# A nanobody against the ribonuclease P protein, replacement by replacement

We begin with a 112-residue nanobody, modelled against the protein component of ribonuclease P from Mycoplasmatota.

Target sequence: MKKRFRVKKSEQIEKIVHTRKMVKNPYFRLYKRENHDLPHFRFAVSVSKKYGKAHERNKVKRQIRAIVAAQTIRKSIDFLIVVSPQTKSLSFAAMQEALCSLLARHNIIEVS

Starting nanobody: EVQLVESGGGLVQAGGSLRLSCVASGITIDDDIMAWYRQPPGNERDWVATIIDDRELYADSVKGRFTVSRDNAKNTLYLQMNSLEPEDTATYYCWDYDAKIWGQGTLVTVSS

Backbone model:
């Protein structure tokens, strides 16, 4: 995943959560913000410390970035994916299904 | 009933330190996105800091001086405020983005 698609600055991440537009399932919470100044999407991933050790948290972040990279994401959207500890029990395929269901429900991916 | 109760405010000299506490009851906050806001006298409520899992986010005006943290065993959010300036004078509020509740506030006054 190219670095220009990642939200890194604290102020930018706070703007996403400040909108309070959230959808969730048992595995993820998903916040989004329209960002009409950008020609593409950006996102950040957050993982609970209860999920596991640092290397386990980094592994799931990489898996989520791979899932997002495979999707057709709408332009001009910033979004934040918050990972529940319950997600640790999922296979990659189940994780992909759970996350993509939310991305569709929050109108982040193009569905067709 | 679900409540957030702030404490630890008071009068402090410029350059001093205070530690604010926000104790949650009726909910567990250890996975929630939590924030500190402040309202200076006669002004609007401003964002100060947010804690999201493995991230701590700060407004530029407080970076390097303030630290947000969480003690899950005590169900408590903290704000350590160092090198306080008169401009930090405000009522400080705890906010839970997931439960969508505010605390009652605690007054911090920084004298020169």
């Amino acid at each position: 995943m190219k670095k220009r698609f990642r939200v890194k600055k604290s102020e930018q991440i706070e703007k996403i959560v400040h909108t309070r537009k959230m959808v969730k399932n048992p595995y993820f919470r998903l916040y989004k913000r329209e960002n009409h100044d950008l020609p593409h999407f950006r996102f950040a991933v957050s993982v609970s410390k209860k999920y596991g050790k640092a290397h386990e948290r980094n592994k799931v972040k990489r898996q989520i970035r791979a899932i997002v990279a495979a999707q057709t994401i709408r332009k001009s959207i910033d979004f934040l994916i918050v990972v529940s500890p319950q997600t640790k029990s999922l296979s990659f395929a189940a994780m992909q299904e759970a996350l993509c269901s939310l991305l569709a429900r929050h109108n982040i991916i193009e569905v067709s | 009933e679900v409540q957030l109760v702030e404490s630890g405010g008071g009068l402090v000299q410029a350059g001093g330190s205070l530690r604010l506490s926000c104790v949650a009851s009726g909910i567990t906050i250890d996975d929630d996105i939590m924030a500190w806001y402040r309202q200076p006298p006669g002004n609007e409520r401003d964002w100060v800091a947010t804690i999201i899992d493995d991230r701590e986010l700060y407004a530029d005006s407080v970076k390097g001086r303030f630290t947000v943290s969480r003690d899950n065993a005590k169900n408590t959010l903290y704000l350590q405020m160092n090198s306080l300036e008169p401009e930090d004078t405000a009522t400080y509020y705890c906010w839970d983005y997931d439960a969508k509740i505010w605390g009652q506030g605690t007054l911090v006054t920084v004298s020169s």

Numbering runs sequentially along each chain, without an antibody scheme. All structures here were computed, and every verdict on binding is a prediction from a modelled interface, never a measurement.

The nanobody sat across a helix and the neighbouring strands. Its framework residues Y37 and W47, with T50 and Y97, hydrogen-bonded to the target's helical E14, while L57 rested on target S10 and I13. Binder D30, D31, D54 and D98 formed salt bridges among target K50, K61 and R29, and binder D53 lay along target S46 to S48. This design was our first reference, the best so far, on which each round was built and judged.

## 1. D53→P

D53→P, in the binder's CDR2, was predicted to favor binding strongly. The aspartate had lain against target S46, V47 and S48, hydrogen-bonding to the V47 backbone; proline leaned on target V82 instead. Binder I33 reached target V17 and D54 bonded to target S46, although D31 lost its salt bridge to target K50. A rigid, uncharged ring plausibly suited this partly nonpolar spot. This became the reference.

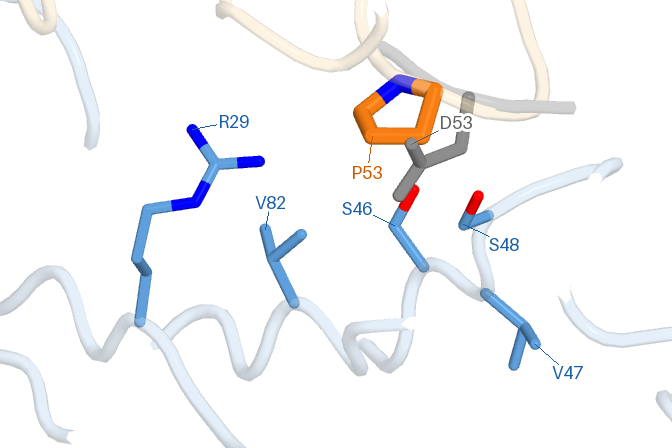
D53→P near target S46, V47, S48 and V82, with the old side chain gray, the new one orange and target residues blue. Dashes in these pictures mark polar contacts in a single prediction; the text follows the consensus of the predictions, so the two can differ.

## 2. I33→Y

The predicted interaction between the target and the I33→Y variant suffered badly. In CDR1, isoleucine had nestled against target V17 and Y31. With tyrosine, no reliable placement emerged, so crowding by the larger ring is only a guess. We kept isoleucine.

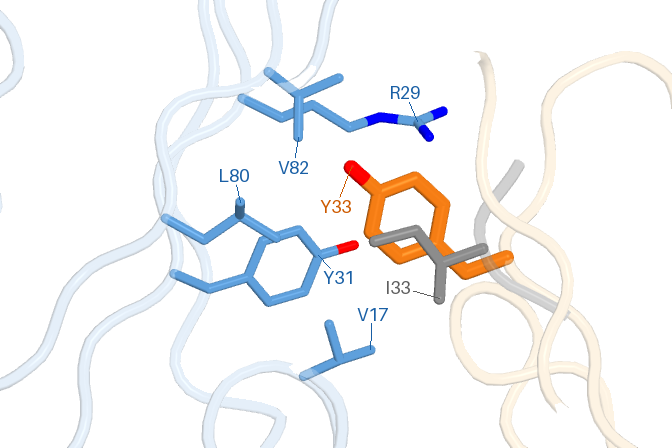
I33→Y among target V17, Y31, L80 and V82.

## 3. D31→S/Y97→N

Grafting D31→S/Y97→N onto the reference loosened its predicted grip. Serine in CDR1 kept the backbone hydrogen bond to target R29 but let go of target S48. In CDR3, asparagine traded tyrosine's contacts with target E14, V17, H18 and R20 for a bond to the V17 backbone. Either change could have been responsible, and neither was kept.

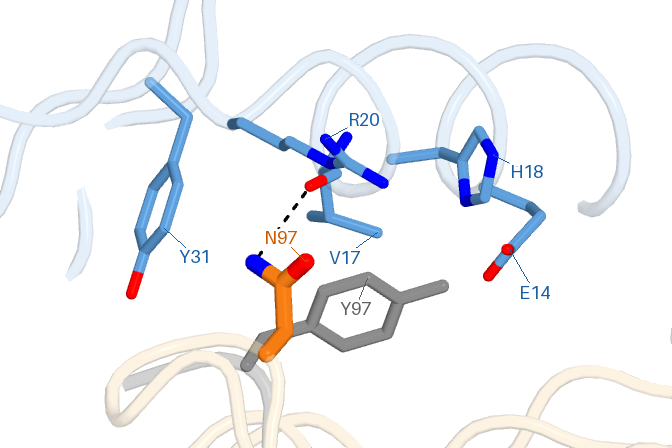
Y97→N beside target E14, V17, H18 and R20.

## 4. Y97→A

Y97→A, within the binding region, favored binding in the model. Alanine gave up tyrosine's hydrogen bond and packing, merely grazing target V17. Yet binder Y37 gained a bond to target E14 as T50 lost one, and W47 settled onto target S10 and E11. Removing the ring may have let the framework seat better on the helix. This became the reference.

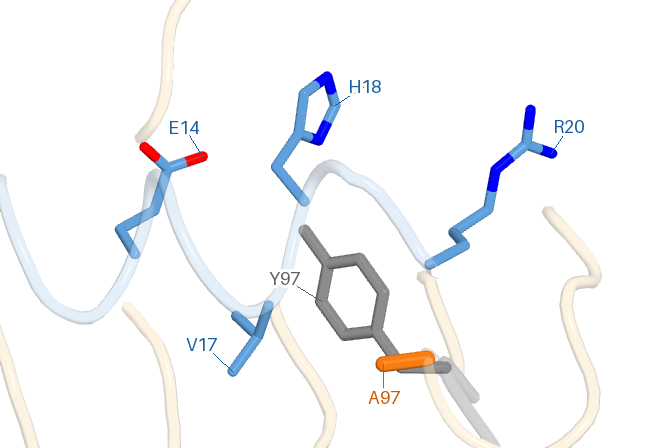
Y97→A beside target E14, V17, H18 and R20.

## 5. I101→L

The computed interaction with the I101→L variant was essentially unaffected. Neither isomer at this CDR3 position made lasting contact with the target, and the reference stood.

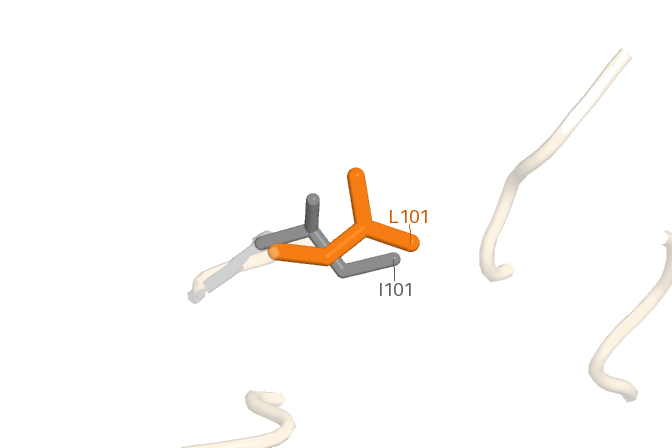
I101→L, with no target residue near enough to draw.

## 6. Y58→L/I101→L

Grafting on Y58→L/I101→L left the predicted grip about the same. Tyrosine and leucine at CDR2 position 58 both just brushed target S10, and position 101 stayed clear of the target. We carried neither forward.

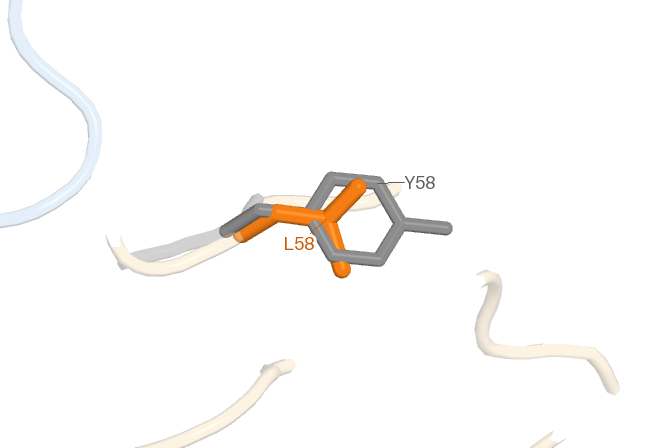
Y58→L, with no target residue in drawing range.

## 7. I33→L

I33→L at the interface was predicted to disfavor binding. Leucine touched the same target residues, V17 and Y31, while binder D31 gained packing on target S48 and D98 lost it on target R29. Those contacts hardly explain the decline; together with the tyrosine result, it suggests a site particular about shape. Isoleucine stayed.

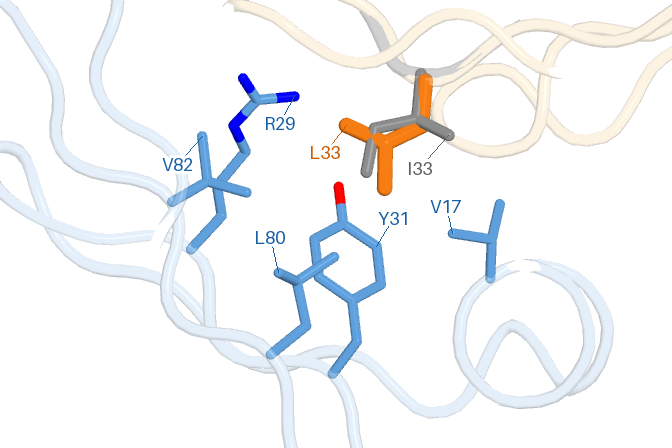
I33→L among target V17, Y31, L80 and V82.

## 8. P53→I/A97→K

The modelled interaction suffered severely in the P53→I/A97→K variant. Proline had rested on target S48 and V82, and alanine had skimmed target V17. The variant could not be positioned with confidence, leaving no contacts to interpret and no way to divide the blame. We set it aside.

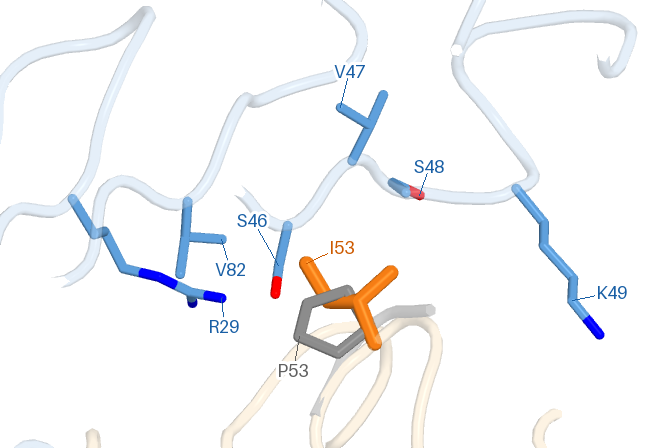
P53→I near target S46, V47, S48 and V82.

## 9. D31→I/Y58→W

Adding D31→I/Y58→W to the reference weakened its expected hold. Isoleucine lay against target R29, without aspartate's hydrogen bonds to R29 and S48. Tryptophan, like tyrosine, scarcely reached target S10. The lost polar contacts are a plausible cause, though neither replacement was tested alone. Both were dropped.

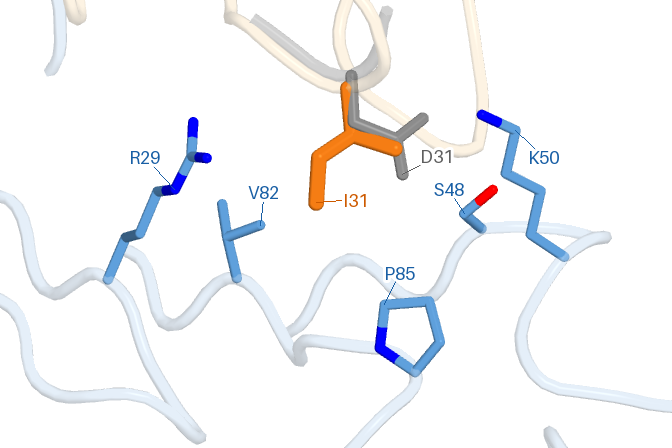
D31→I near target R29, S48 and K50.

## 10. P53→I/L57→I

P53→I/L57→I, both in CDR2, strongly disfavored predicted binding. I53 added target V47 to proline's partners, S48 and V82, and I57 added target E14 to leucine's S10 and I13. Binder D31, however, lost its hydrogen bond to target S48. Touching more residues evidently did not ensure a better fit, and the reference remained.

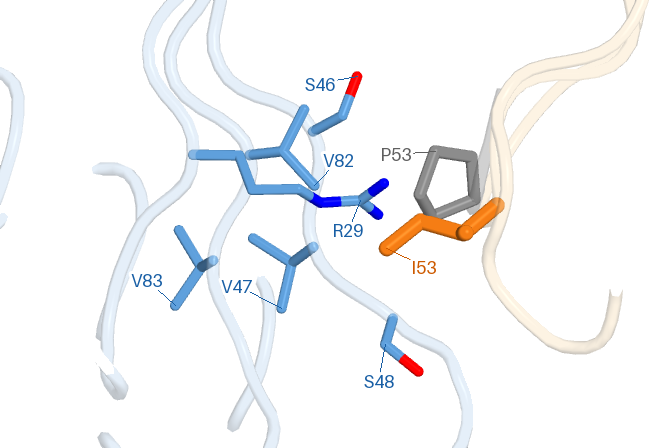
P53→I beside target V47, S48 and V82.

## 11. Y58→L

The predicted interaction was much the same for the Y58→L variant. Either side chain made only glancing contact with target S10, so the ring seemed to contribute little. Tyrosine stayed.

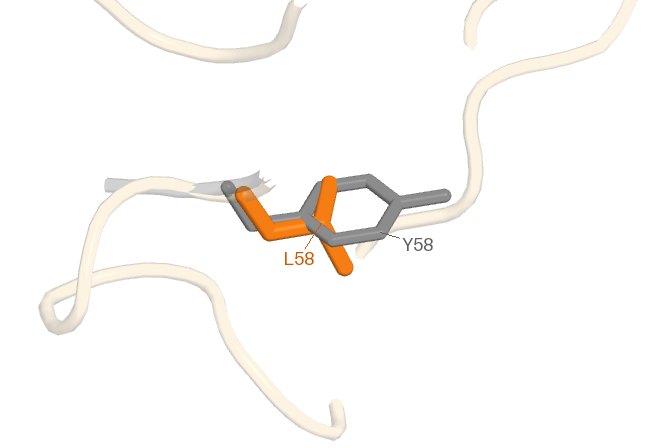
Y58→L, with no target residue close enough to show.

## 12. L57→F/D98→Y

Grafting L57→F/D98→Y onto the reference greatly loosened its computed grip. Phenylalanine kept leucine's contacts with target S10 and I13. In CDR3, tyrosine turned to target M22 and K24, abandoning aspartate's salt bridge to target R29 and hydrogen bond to target Y31. Binder W95 also left target R20. Losing the charge pair may have mattered, but the replacements were not separated, and we kept neither.

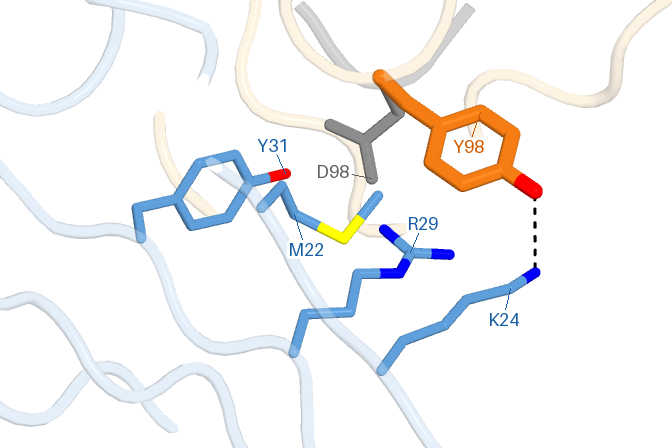
D98→Y among target M22, K24, R29 and Y31.

## 13. P53→D

P53→D, restoring the original residue, was predicted to disfavor binding sharply. Aspartate bonded to target S46 and still touched S48, but left V82. Binder D54 lost its own hold on S46, and D31 swapped its bond to S48 for a salt bridge to target K50. This mirrored the first round, and proline stayed.

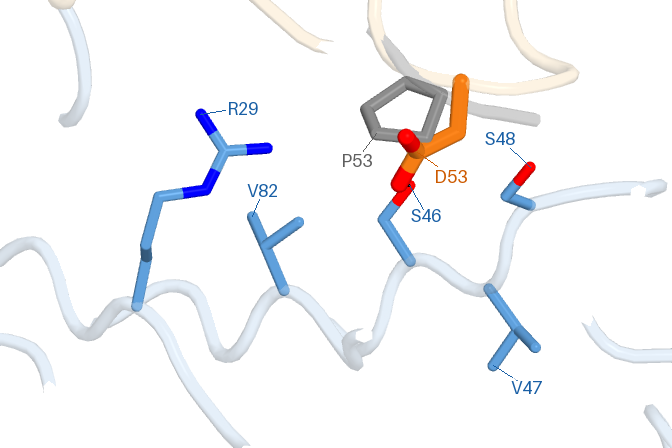
P53→D near target S46, S48 and V82.

## 14. P53→Q

The expected interaction with the P53→Q variant suffered. Glutamine retained proline's packing on target S48 and V82 and added hydrogen bonds to S46 and the V83 backbone. Again, though, binder D54 lost target S46 and D31 lost its bond to S48, both finding other partners. Proline's merit may lie in keeping its neighbours in place, and we retained it.

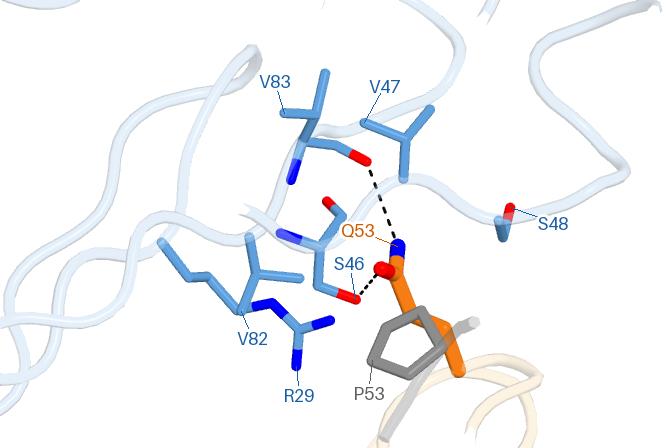
P53→Q beside target S46, S48, V82 and V83.

## 15. D32→L/I101→L

Grafting on D32→L/I101→L improved the predicted grip. In CDR1, leucine gave up aspartate's salt bridge and only brushed target R29. Binder L101, previously out of contact, now made a backbone hydrogen bond to target R20, as did K100. Since I101→L alone had been neutral, D32→L probably drove the gain, alone or in concert, perhaps by letting CDR3 shift toward R20. Both entered the new reference.

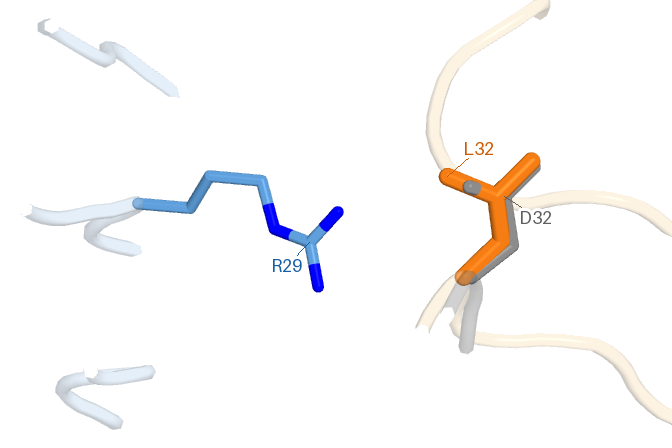
D32→L next to target R29.

## 16. P53→I/D54→F

P53→I/D54→F, within the binding region, heavily disfavored modelled binding. The pair removed proline's packing on target V82, along with aspartate's hydrogen bond to target S46 and salt bridge to target K61. No dependable arrangement was found, so the cause stayed unresolved and the reference stood.

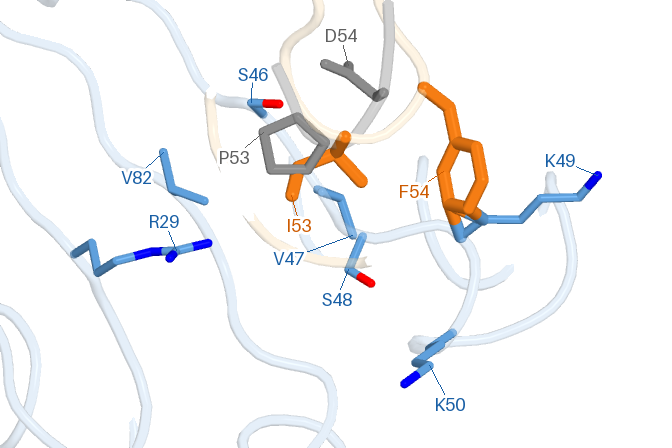
P53→I/D54→F near target S46, S48, K49 and V82.

## 17. K100→G

The predicted interaction was virtually unaffected by K100→G. Lysine had lain against target R20 and bonded to it through the backbone. Glycine hardly touched R20, but binder A97 and D98 gained backbone hydrogen bonds to it, possibly compensating. We kept lysine.

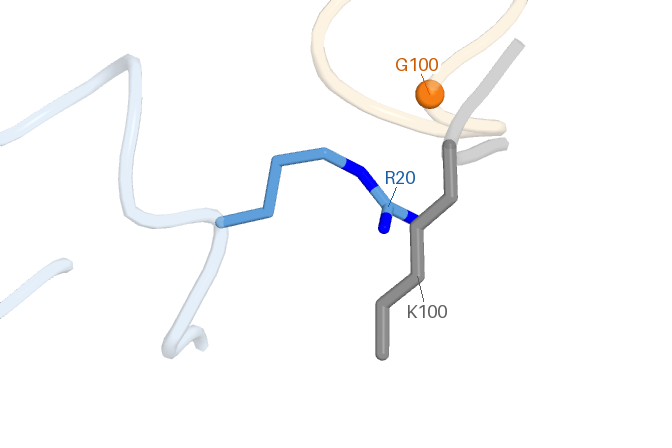
K100→G next to target R20.

## 18. P53→S/R55→I

Putting P53→S/R55→I into the reference greatly weakened its predicted hold. Proline had packed against target V82, and arginine had hydrogen-bonded to the backbone of target V45, which an isoleucine side chain cannot do. The variant had no trustworthy pose, so neither replacement could be singled out. Both were discarded.

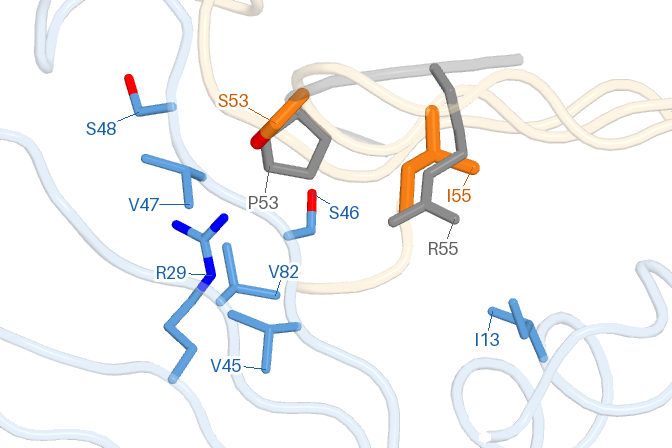
P53→S/R55→I near target I13, V45, S46 and V82.

## What this target wants

The best design came from round 15 and carried D32→L/D53→P/Y97→A/I101→L. Its modelled interface was confident, and it was predicted to bind far better than the start.

Final nanobody: EVQLVESGGGLVQAGGSLRLSCVASGITIDDLIMAWYRQPPGNERDWVATIIPDRELYADSVKGRFTVSRDNAKNTLYLQMNSLEPEDTATYYCWDADAKLWGQGTLVTVSS

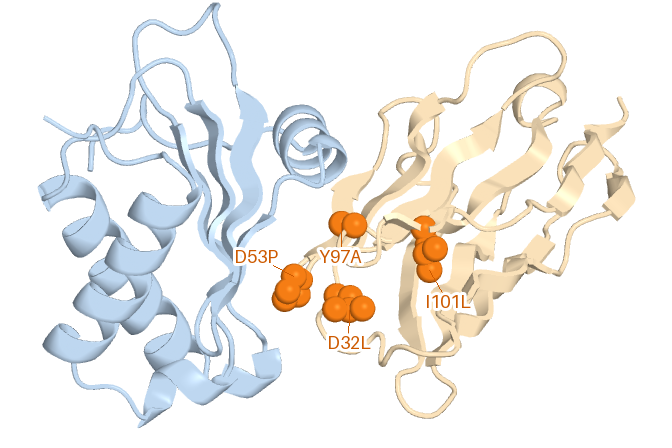
The final complex, with the target pale blue, the binder pale orange and side chains that differ from the start as orange spheres.

The predictions favored compact, well-fitted side chains: proline at binder position 53 against target V82, isoleucine at 33 against target V17 and Y31, and alanine over tyrosine at 97. Binder Y37, W47, L57 and W95 covered the target's helix from S10 to H18, while the CDR3 backbone engaged target R20.

They also favored keeping binder D31 for target R29 and S48, D54 for target S46 and K61, D98 for target R29 and Y31, and R55 for the target's V45 backbone, although these were only ever replaced in pairs with other changes. Not every salt bridge was worth keeping, since the best design had leucine at binder position 32. Positions 58 and 100 each tolerated a smaller side chain.

Above all, the predictions argued against replacing the binder's P53 or I33, and against adding contacts at one position at the expense of its neighbours.